# An antibody Fv on the strands and loops of a YcgL domain

The binder covered a face of Metal_3596, a YcgL domain-containing protein from Methylomicrobium, where strands carrying aromatic and aliphatic side chains are bordered by loops rich in polar and charged ones.

Target sequence: MHCFIYKSLQKQDLYLFLRNQDDFSCLPEALKASLGRMEFVFSLEVTPERKLASADPVSVINNLNERGYFLQLPPVLTKPATLQ

Starting antibody Fv: VH: EVQLQQSGPELVQPGASVKISCKTSGYNITDLVIHWVKQSHGKSLEWIGGILLNLGIISYKQSFKDKATLTVDKSSSTAYMELNSLTSEDSAVYYCATKNLKYWGQGTLVTVSA VL: DILLTQSPAILSVSPGERVSFSCRASQSIGRSLHWFQQRINGSPRLLIEYASNLLSGIPSRFSGSGSGTDFTLTINSVESEDIADYYCQQSKGSPLTFGSGTKLEIK

Folding the sequences together gives this model.
Amino acid sequence: MHCFIYKSLQKQDLYLFLRNQDDFSCLPEALKASLGRMEFVFSLEVTPERKLASADPVSVINNLNERGYFLQLPPVLTKPATLQ
Amino acid sequence: EVQLQQSGPELVQPGASVKISCKTSGYNITDLVIHWVKQSHGKSLEWIGGILLNLGIISYKQSFKDKATLTVDKSSSTAYMELNSLTSEDSAVYYCATKNLKYWGQGTLVTVSA
Amino acid sequence: DILLTQSPAILSVSPGERVSFSCRASQSIGRSLHWFQQRINGSPRLLIEYASNLLSGIPSRFSGSGSGTDFTLTINSVESEDIADYYCQQSKGSPLTFGSGTKLEIK
Repeated sequence: MHCFIYKSLQKQDLYLFLRNQDDFSCLPEALKASLGRMEFVFSLEVTPERKLASADPVSVINNLNERGYFLQLPPVLTKPATLQ
Repeated sequence: EVQLQQSGPELVQPGASVKISCKTSGYNITDLVIHWVKQSHGKSLEWIGGILLNLGIISYKQSFKDKATLTVDKSSSTAYMELNSLTSEDSAVYYCATKNLKYWGQGTLVTVSA
Repeated sequence: DILLTQSPAILSVSPGERVSFSCRASQSIGRSLHWFQQRINGSPRLLIEYASNLLSGIPSRFSGSGSGTDFTLTINSVESEDIADYYCQQSKGSPLTFGSGTKLEIK
């Protein structure tokens, strides 16, 4: 599945995956308002086998299919062990 | 705001490997997408791939999947690109860039001897 | 891959002239088209992002326009410091791609 990743300029370490580029209309209005200005950072193919630091790729794909977006929250309490 | 300092020129023999460094300052490297770009002499720019450590994402242009390996060392704030099995086709200037290609390193010349 | 075609390969103009650079995409990329300047021995320098947004610190004589497949970079009054290669780049799709460039020369 191809998707588009955005980073919040207001909230640290917050990322948004969109199914469709620049299609923020799929977000609940309260979420859209709280995210503020977003900067496009990357596009990629997400498969069930793709490794992500703190997200389950199957869950990402399901959310993109069902809602058009996936929100990656800051990793304060869920941050994985430091990679080397 | 973000500064990128690359390692110096490399003169290497065919079949060897080279590892180019890109040291970042002014921003947390784990939140940066570090892009790598090839420019052969007198030619256009070609995107190699990008890495975003915070999400564990590494993406390559298909033609570079078996040629380049991208890594980031968080503790030294340095991104690396390793090029393997070098041929004369790999002779080029290699750039790192970030923030949607707004900030660029100074380039690293790689010359593969004939 | 999304192909970017720049034309012409070389533009030769006199100081003070208005010049335009053309970039055409092989498919619609909306406004996800960016313009770079590269002087001899220099790194690429981002001038314009998202078709028309001029970066801070870039002289106002530079402007960009277009959407979809056809894009234009314009220098209203060329100065000698503008001698460089100019590239367009798209961020709509992966892989990121660049045009082949247009060289600006001063007569």

Every structure and binding effect here was a computed estimate, presumably reasonable but never measured. Binder residues carry H: or L: for the heavy or light chain, target residues have no prefix, and numbering is sequential along each chain. Each mutant was made from, and compared with, the working design, meaning the best one up to that point.

## The D13 loop and the F42 strand

For H:D31→R/L:S91→N/L:K92→F, predicted affinity showed a large improvement over the start. H:D31 had hydrogen-bonded to Y15 but sat near D13, another negative charge. Arginine at this CDR-H1 position formed a salt bridge with D13 and lay against Q12. In CDR-L3, L:F92 rested on Q21 and D22 and bonded to Q21 through its backbone, where lysine had made only glancing contact, while L:N91 stayed peripheral.

Turning repulsion into attraction plausibly helped, but the swaps came together and the binder shifted on the target, so none could take sole credit. This mutant became the working design.

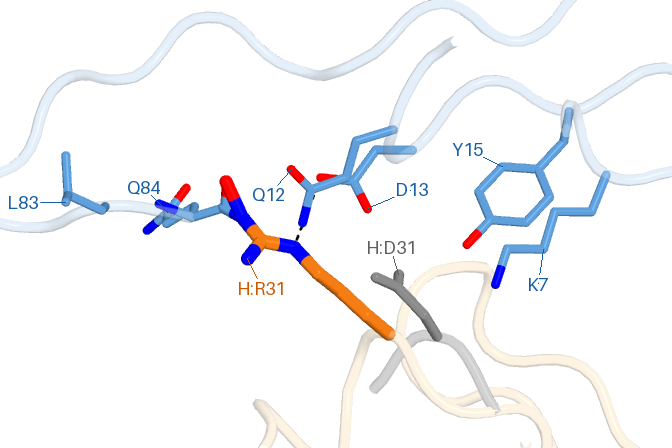
H:D31→R near Q12, D13 and Y15, with the old side chain gray, the new one orange and target residues blue. The close-ups each come from a single predicted structure, whose polar contacts are dashed; the discussion ignores those that don't recur across predictions.

Mutant H:S59→K/L:F92→I was predicted to lower affinity. In CDR-H2, H:K59 kept serine's contact with F42 and its hydrogen bond to the S43 backbone, and also reached L44. L:I92 left D22 for F4 and F40. Elsewhere, packing on V41 and F17 was lost, as was that of H:W47 on F42, which may have outweighed the additions.

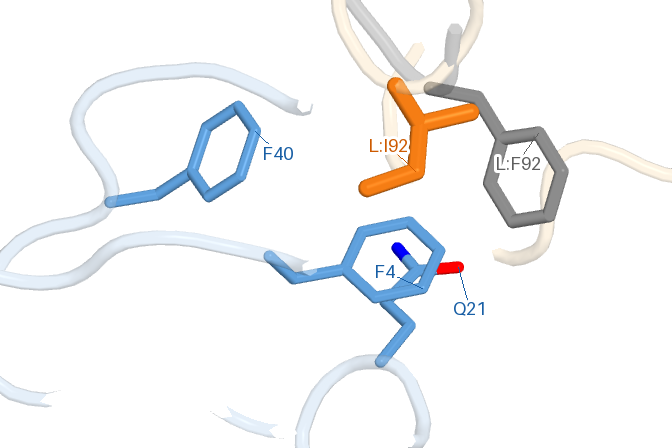
L:F92→I beside F4, Q21 and F40, with the old binder overlaid on the new pose.

In predicted binding, H:N54→Y/H:S59→F was severely impaired. H:N54 had hydrogen-bonded to D13 and Y15, whereas tyrosine leaned on both and bonded to the D13 backbone. H:F59 added contact with L44 and R50 but gave up the bond to S43. The binder shifted and lost packing on I5, F17 and V41, suggesting that CDR-H2 could not comfortably house both rings.

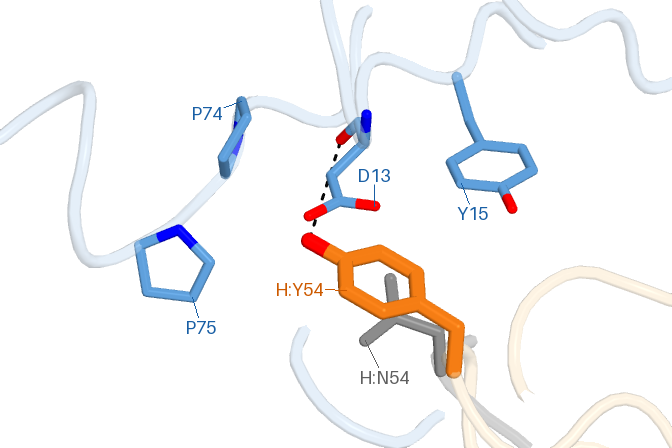
H:N54→Y with D13, Y15, P74 and P75.

For H:Y27→D/H:R31→I/L:N53→L, computed affinity declined from the working design. H:I31 still lay against Q12 and D13, and its backbone bonded to Y15, but an uncharged side chain could not keep the salt bridge. H:D27 lost tyrosine's faint contact with Q12, and L:L53, in CDR-L2, only grazed R37. The missing charge pair was a likely cause, though it was not isolated.

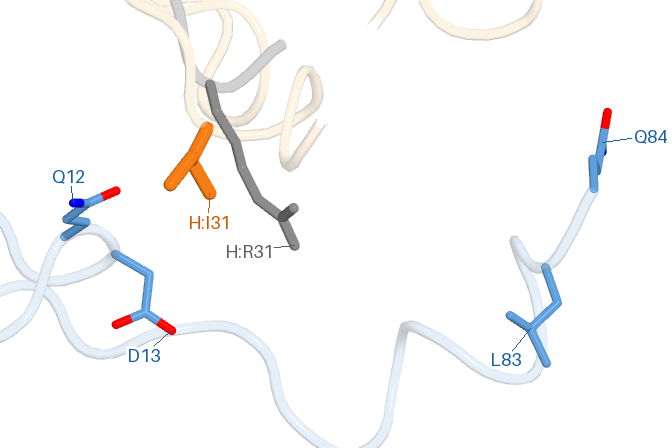
H:R31→I next to Q12 and D13.

## CDR-H2 and the surrounding binder loops

Mutant H:L52→Y/H:L55→V was modelled as strongly affinity-lowering. Both leucines had rested on Y15, and H:L55 had also reached F17 and Q72 while its backbone paired with that of A53. The mutant could not be placed reliably on the target, so its contacts were unknown. A bulky ring and a shortened side chain may have spoiled the fit to this largely hydrophobic patch.

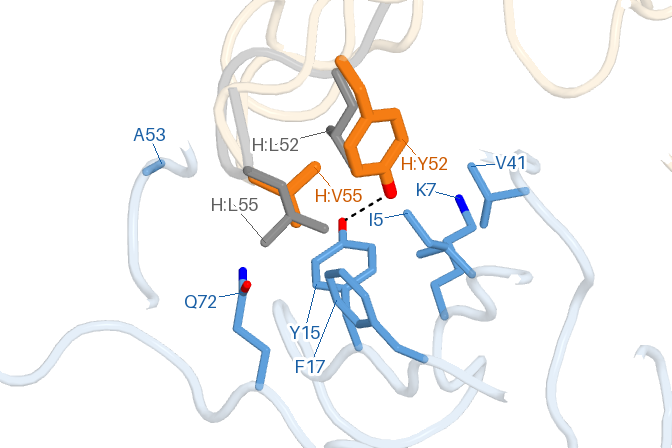
H:L52→Y/H:L55→V among Y15, F17, A53 and Q72.

Binding of H:S59→R/L:L96→F was expected to be much weaker. H:R59 kept the F42 contact and the S43 bond and reached L44, but brought a positive charge close to R50. In CDR-L3, L:L96 had sat against F40, whereas phenylalanine only brushed that strand. H:L55 also moved off F17 and Q72. Charge repulsion and a poorly fitting ring could both have contributed.

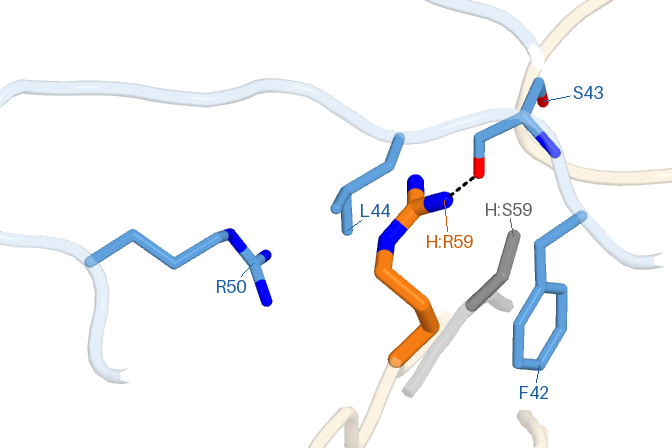
H:S59→R alongside F42, S43, L44 and R50.

For H:L52→N/H:L55→V, predicted affinity fell far below that of the working design. Replacing the leucines on Y15 again left no trustworthy arrangement of the complex. A small polar residue at H:52 had now fared poorly, as had a large aromatic one, but both came with H:V55. The valine, the loss of H:L52, or both could have been responsible.

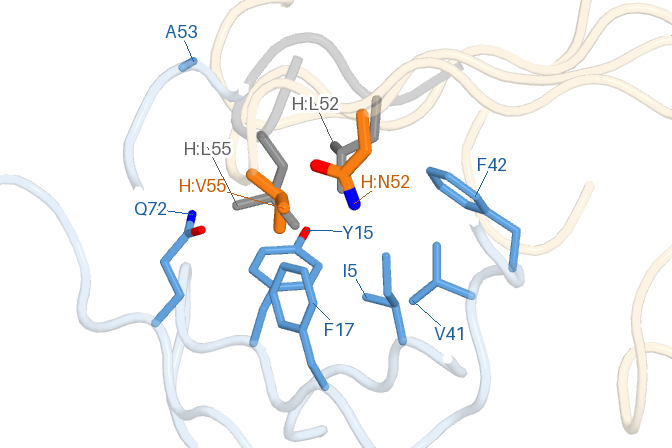
H:L52→N/H:L55→V with Y15, F17, F42 and Q72.

Mutant H:R31→D/L:F92→Y was computed to reduce affinity. L:Y92 reproduced phenylalanine's contacts with Q21 and D22. H:D31 found a salt bridge with K7 and a hydrogen bond to the D13 backbone, yet once more set an acid beside the D13 side chain. The new pairing apparently did not make up for the old one, although the added tyrosine hydroxyl could also have carried a cost.

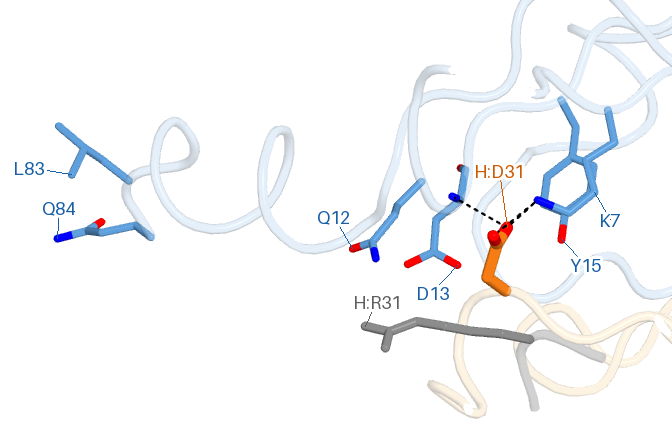
H:R31→D near K7, Q12 and D13.

In modelled binding, H:G56→L/L:Y50→S/L:L96→I was impaired. H:L56 settled against A53, which glycine had scarcely reached. However, L:S50 lost tyrosine's hydrogen bond to E39, and L:I96 no longer held F40. The binder shifted, and H:K99 came near the similarly charged K7. The extra packing seemed too little to offset these changes, and the working design still carried only the first mutant's swaps.

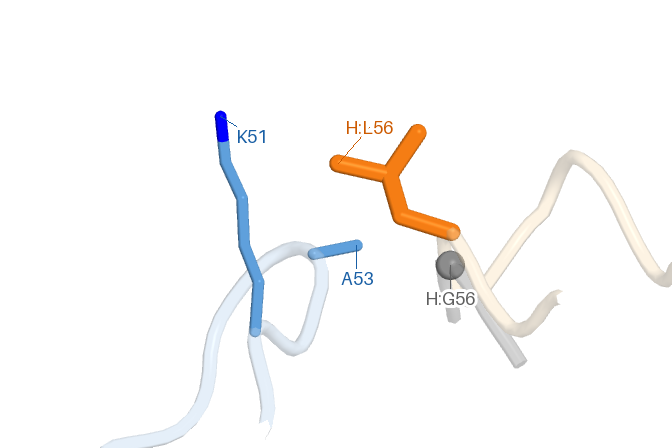
H:G56→L beside K51 and A53.

## The loops around R50 and D13

For H:L53→Q/H:I58→Y, predicted affinity improved on the working design. H:I58 had held R50 through a backbone hydrogen bond, and tyrosine kept this while also packing against the arginine. Aromatic rings suit arginine's flat, positively charged end, which offered a plausible explanation.

H:Q53, like the leucine before it, hardly met A53, though an indirect effect remained possible. New hydrogen bonds joined the H:N54 backbone to S54 and L:N91 to the F40 backbone, while H:N54 released D13 and H:L55 left F17. Both swaps were carried forward.

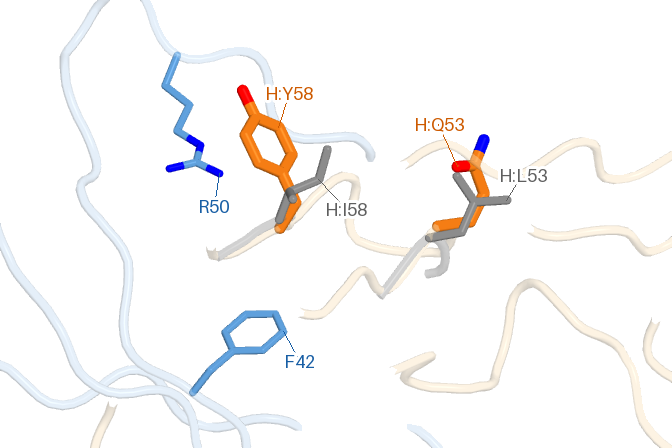
H:L53→Q/H:I58→Y with F42 and R50.

Mutant H:R31→D/L:G93→S was predicted to weaken affinity greatly. Aspartate gave up arginine's salt bridge with D13 and hydrogen bond to Q12, leaving like charges side by side. L:S93 skimmed Q21 and F40 much as glycine had, but nearby L:N91 lost its bond to F40. The charge reversal was the likelier culprit, perhaps compounded by a disturbance of CDR-L3.

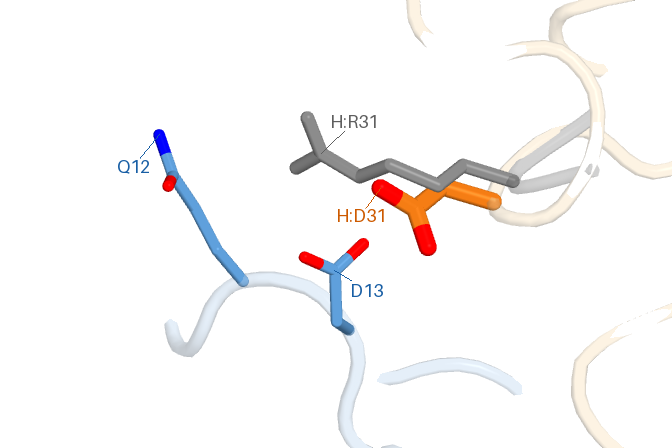
H:R31→D next to Q12 and D13.

Binding of H:R31→K/H:I51→F was computed to be weaker. Lysine preserved the salt bridge with D13 but lacked the hydrogen bond to Q12. H:F51 was as marginal to F42 as isoleucine had been. Arginine's broader charged group may have served this loop better, or the new ring may have strained CDR-H2; the contacts did not settle which.

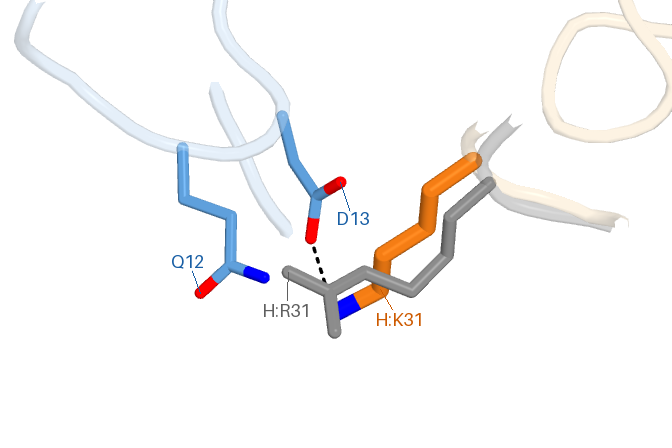
H:R31→K beside Q12 and D13.

## The Y15 patch and the strand at S43

For H:I51→F/H:L55→P, expected affinity showed a large decline. H:F51 again made little contact. H:P55 kept Q72 and the backbone bond to A53, and added F17, S54 and A55, but abandoned Y15. The light chain also lost packing on D22 and, through L:L96, on F40. Proline's rigid ring may have reshaped the loop unfavorably despite its new contacts, though H:F51 could have shared the blame.

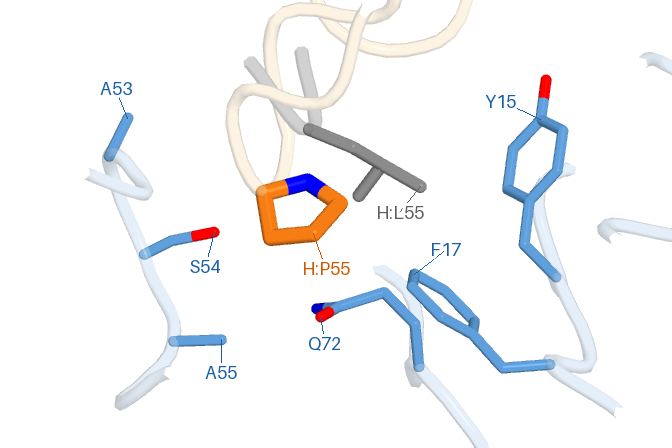
H:L55→P among Y15, F17, A53, S54 and Q72.

Mutant H:N54→L/H:L55→I was modelled as affinity-enhancing. H:L54 exchanged a backbone hydrogen bond to S54 for packing on D13 and P75. H:I55 retained Y15, Q72 and the backbone bond to A53 while adding F17 and P75. Unlike proline, it thus engaged both aromatic residues. Fuller coverage of this patch by aliphatic side chains probably helped, and the pair entered the working design together.

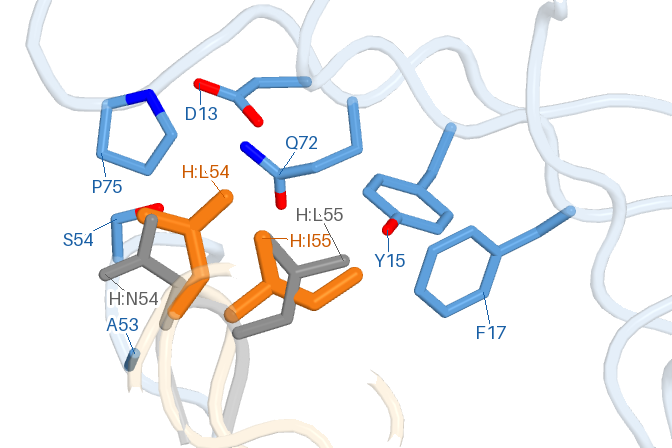
H:N54→L/H:L55→I with D13, Y15, F17, Q72 and P75.

In predicted binding, H:R31→D/L:S94→P was greatly impaired. Aspartate again replaced the D13 salt bridge with a like-charge encounter. L:S94 had hydrogen-bonded to both the backbone and side chain of S43. Proline lay against F4, F40 and S43 but, having neither a hydroxyl nor an amide hydrogen, kept none of that bonding. L:N91 also lost its bond to F40, so polar contacts on both chains probably figured in the drop.

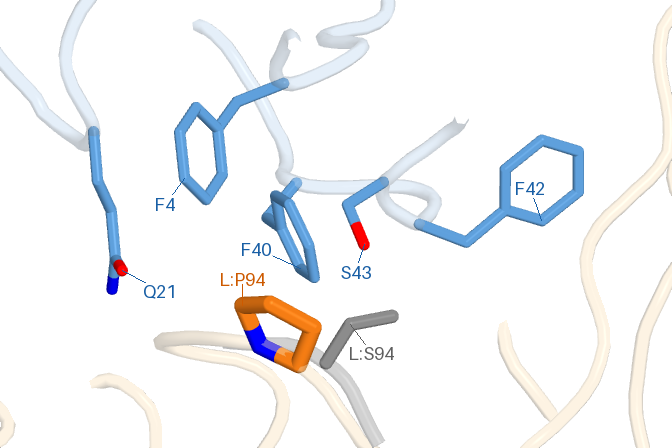
L:S94→P near F4, F40 and S43.

## The whole interface

The best design overall carried H:D31→R/H:L53→Q/H:N54→L/H:L55→I/H:I58→Y/L:S91→N/L:K92→F. It was predicted to bind far better than the start, and its interface was modelled with confidence.

Final sequence: VH: EVQLQQSGPELVQPGASVKISCKTSGYNITRLVIHWVKQSHGKSLEWIGGILQLIGIYSYKQSFKDKATLTVDKSSSTAYMELNSLTSEDSAVYYCATKNLKYWGQGTLVTVSA VL: DILLTQSPAILSVSPGERVSFSCRASQSIGRSLHWFQQRINGSPRLLIEYASNLLSGIPSRFSGSGSGTDFTLTINSVESEDIADYYCQQNFGSPLTFGSGTKLEIK

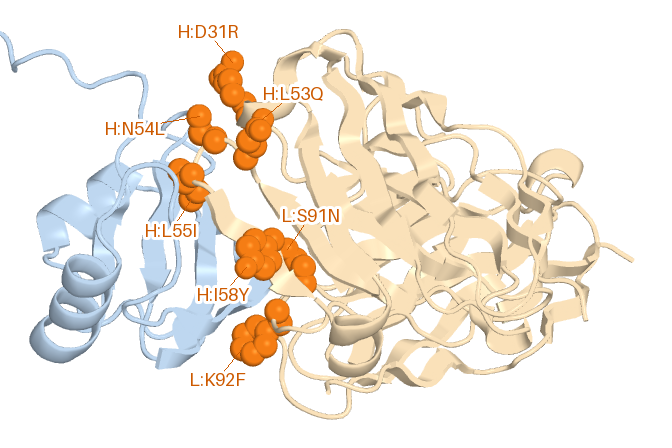
The final complex, with the target pale blue, the binder pale orange and side chains that differ from the start shown as orange spheres.

Since no swap was tried alone, the target's preferences had to be inferred from combinations. At the center, the predictions favored aliphatic side chains in CDR-H2: H:L52 on Y15, H:L54 by P75, H:I55 across Y15, F17 and Q72, and H:I57 on I5, F42 and L44. At the rim, they favored arginine at H:31 opposite D13, tyrosine at H:58 against R50, and phenylalanine at L:92 over Q21 and D22. Along the strand from E39 to S43, they favored keeping L:Y50 and H:N100 bonded to E39, L:N91 and L:L96 engaged with F40, and the small polar H:S59 and L:S94 bonded to S43.

The predictions went against designs that put an acid at H:31, a bulky or positive side chain at H:59, phenylalanine at H:51, or proline at H:55 or L:94. They also disfavored replacing L:L96, or replacing H:L52 while shortening H:55 to valine.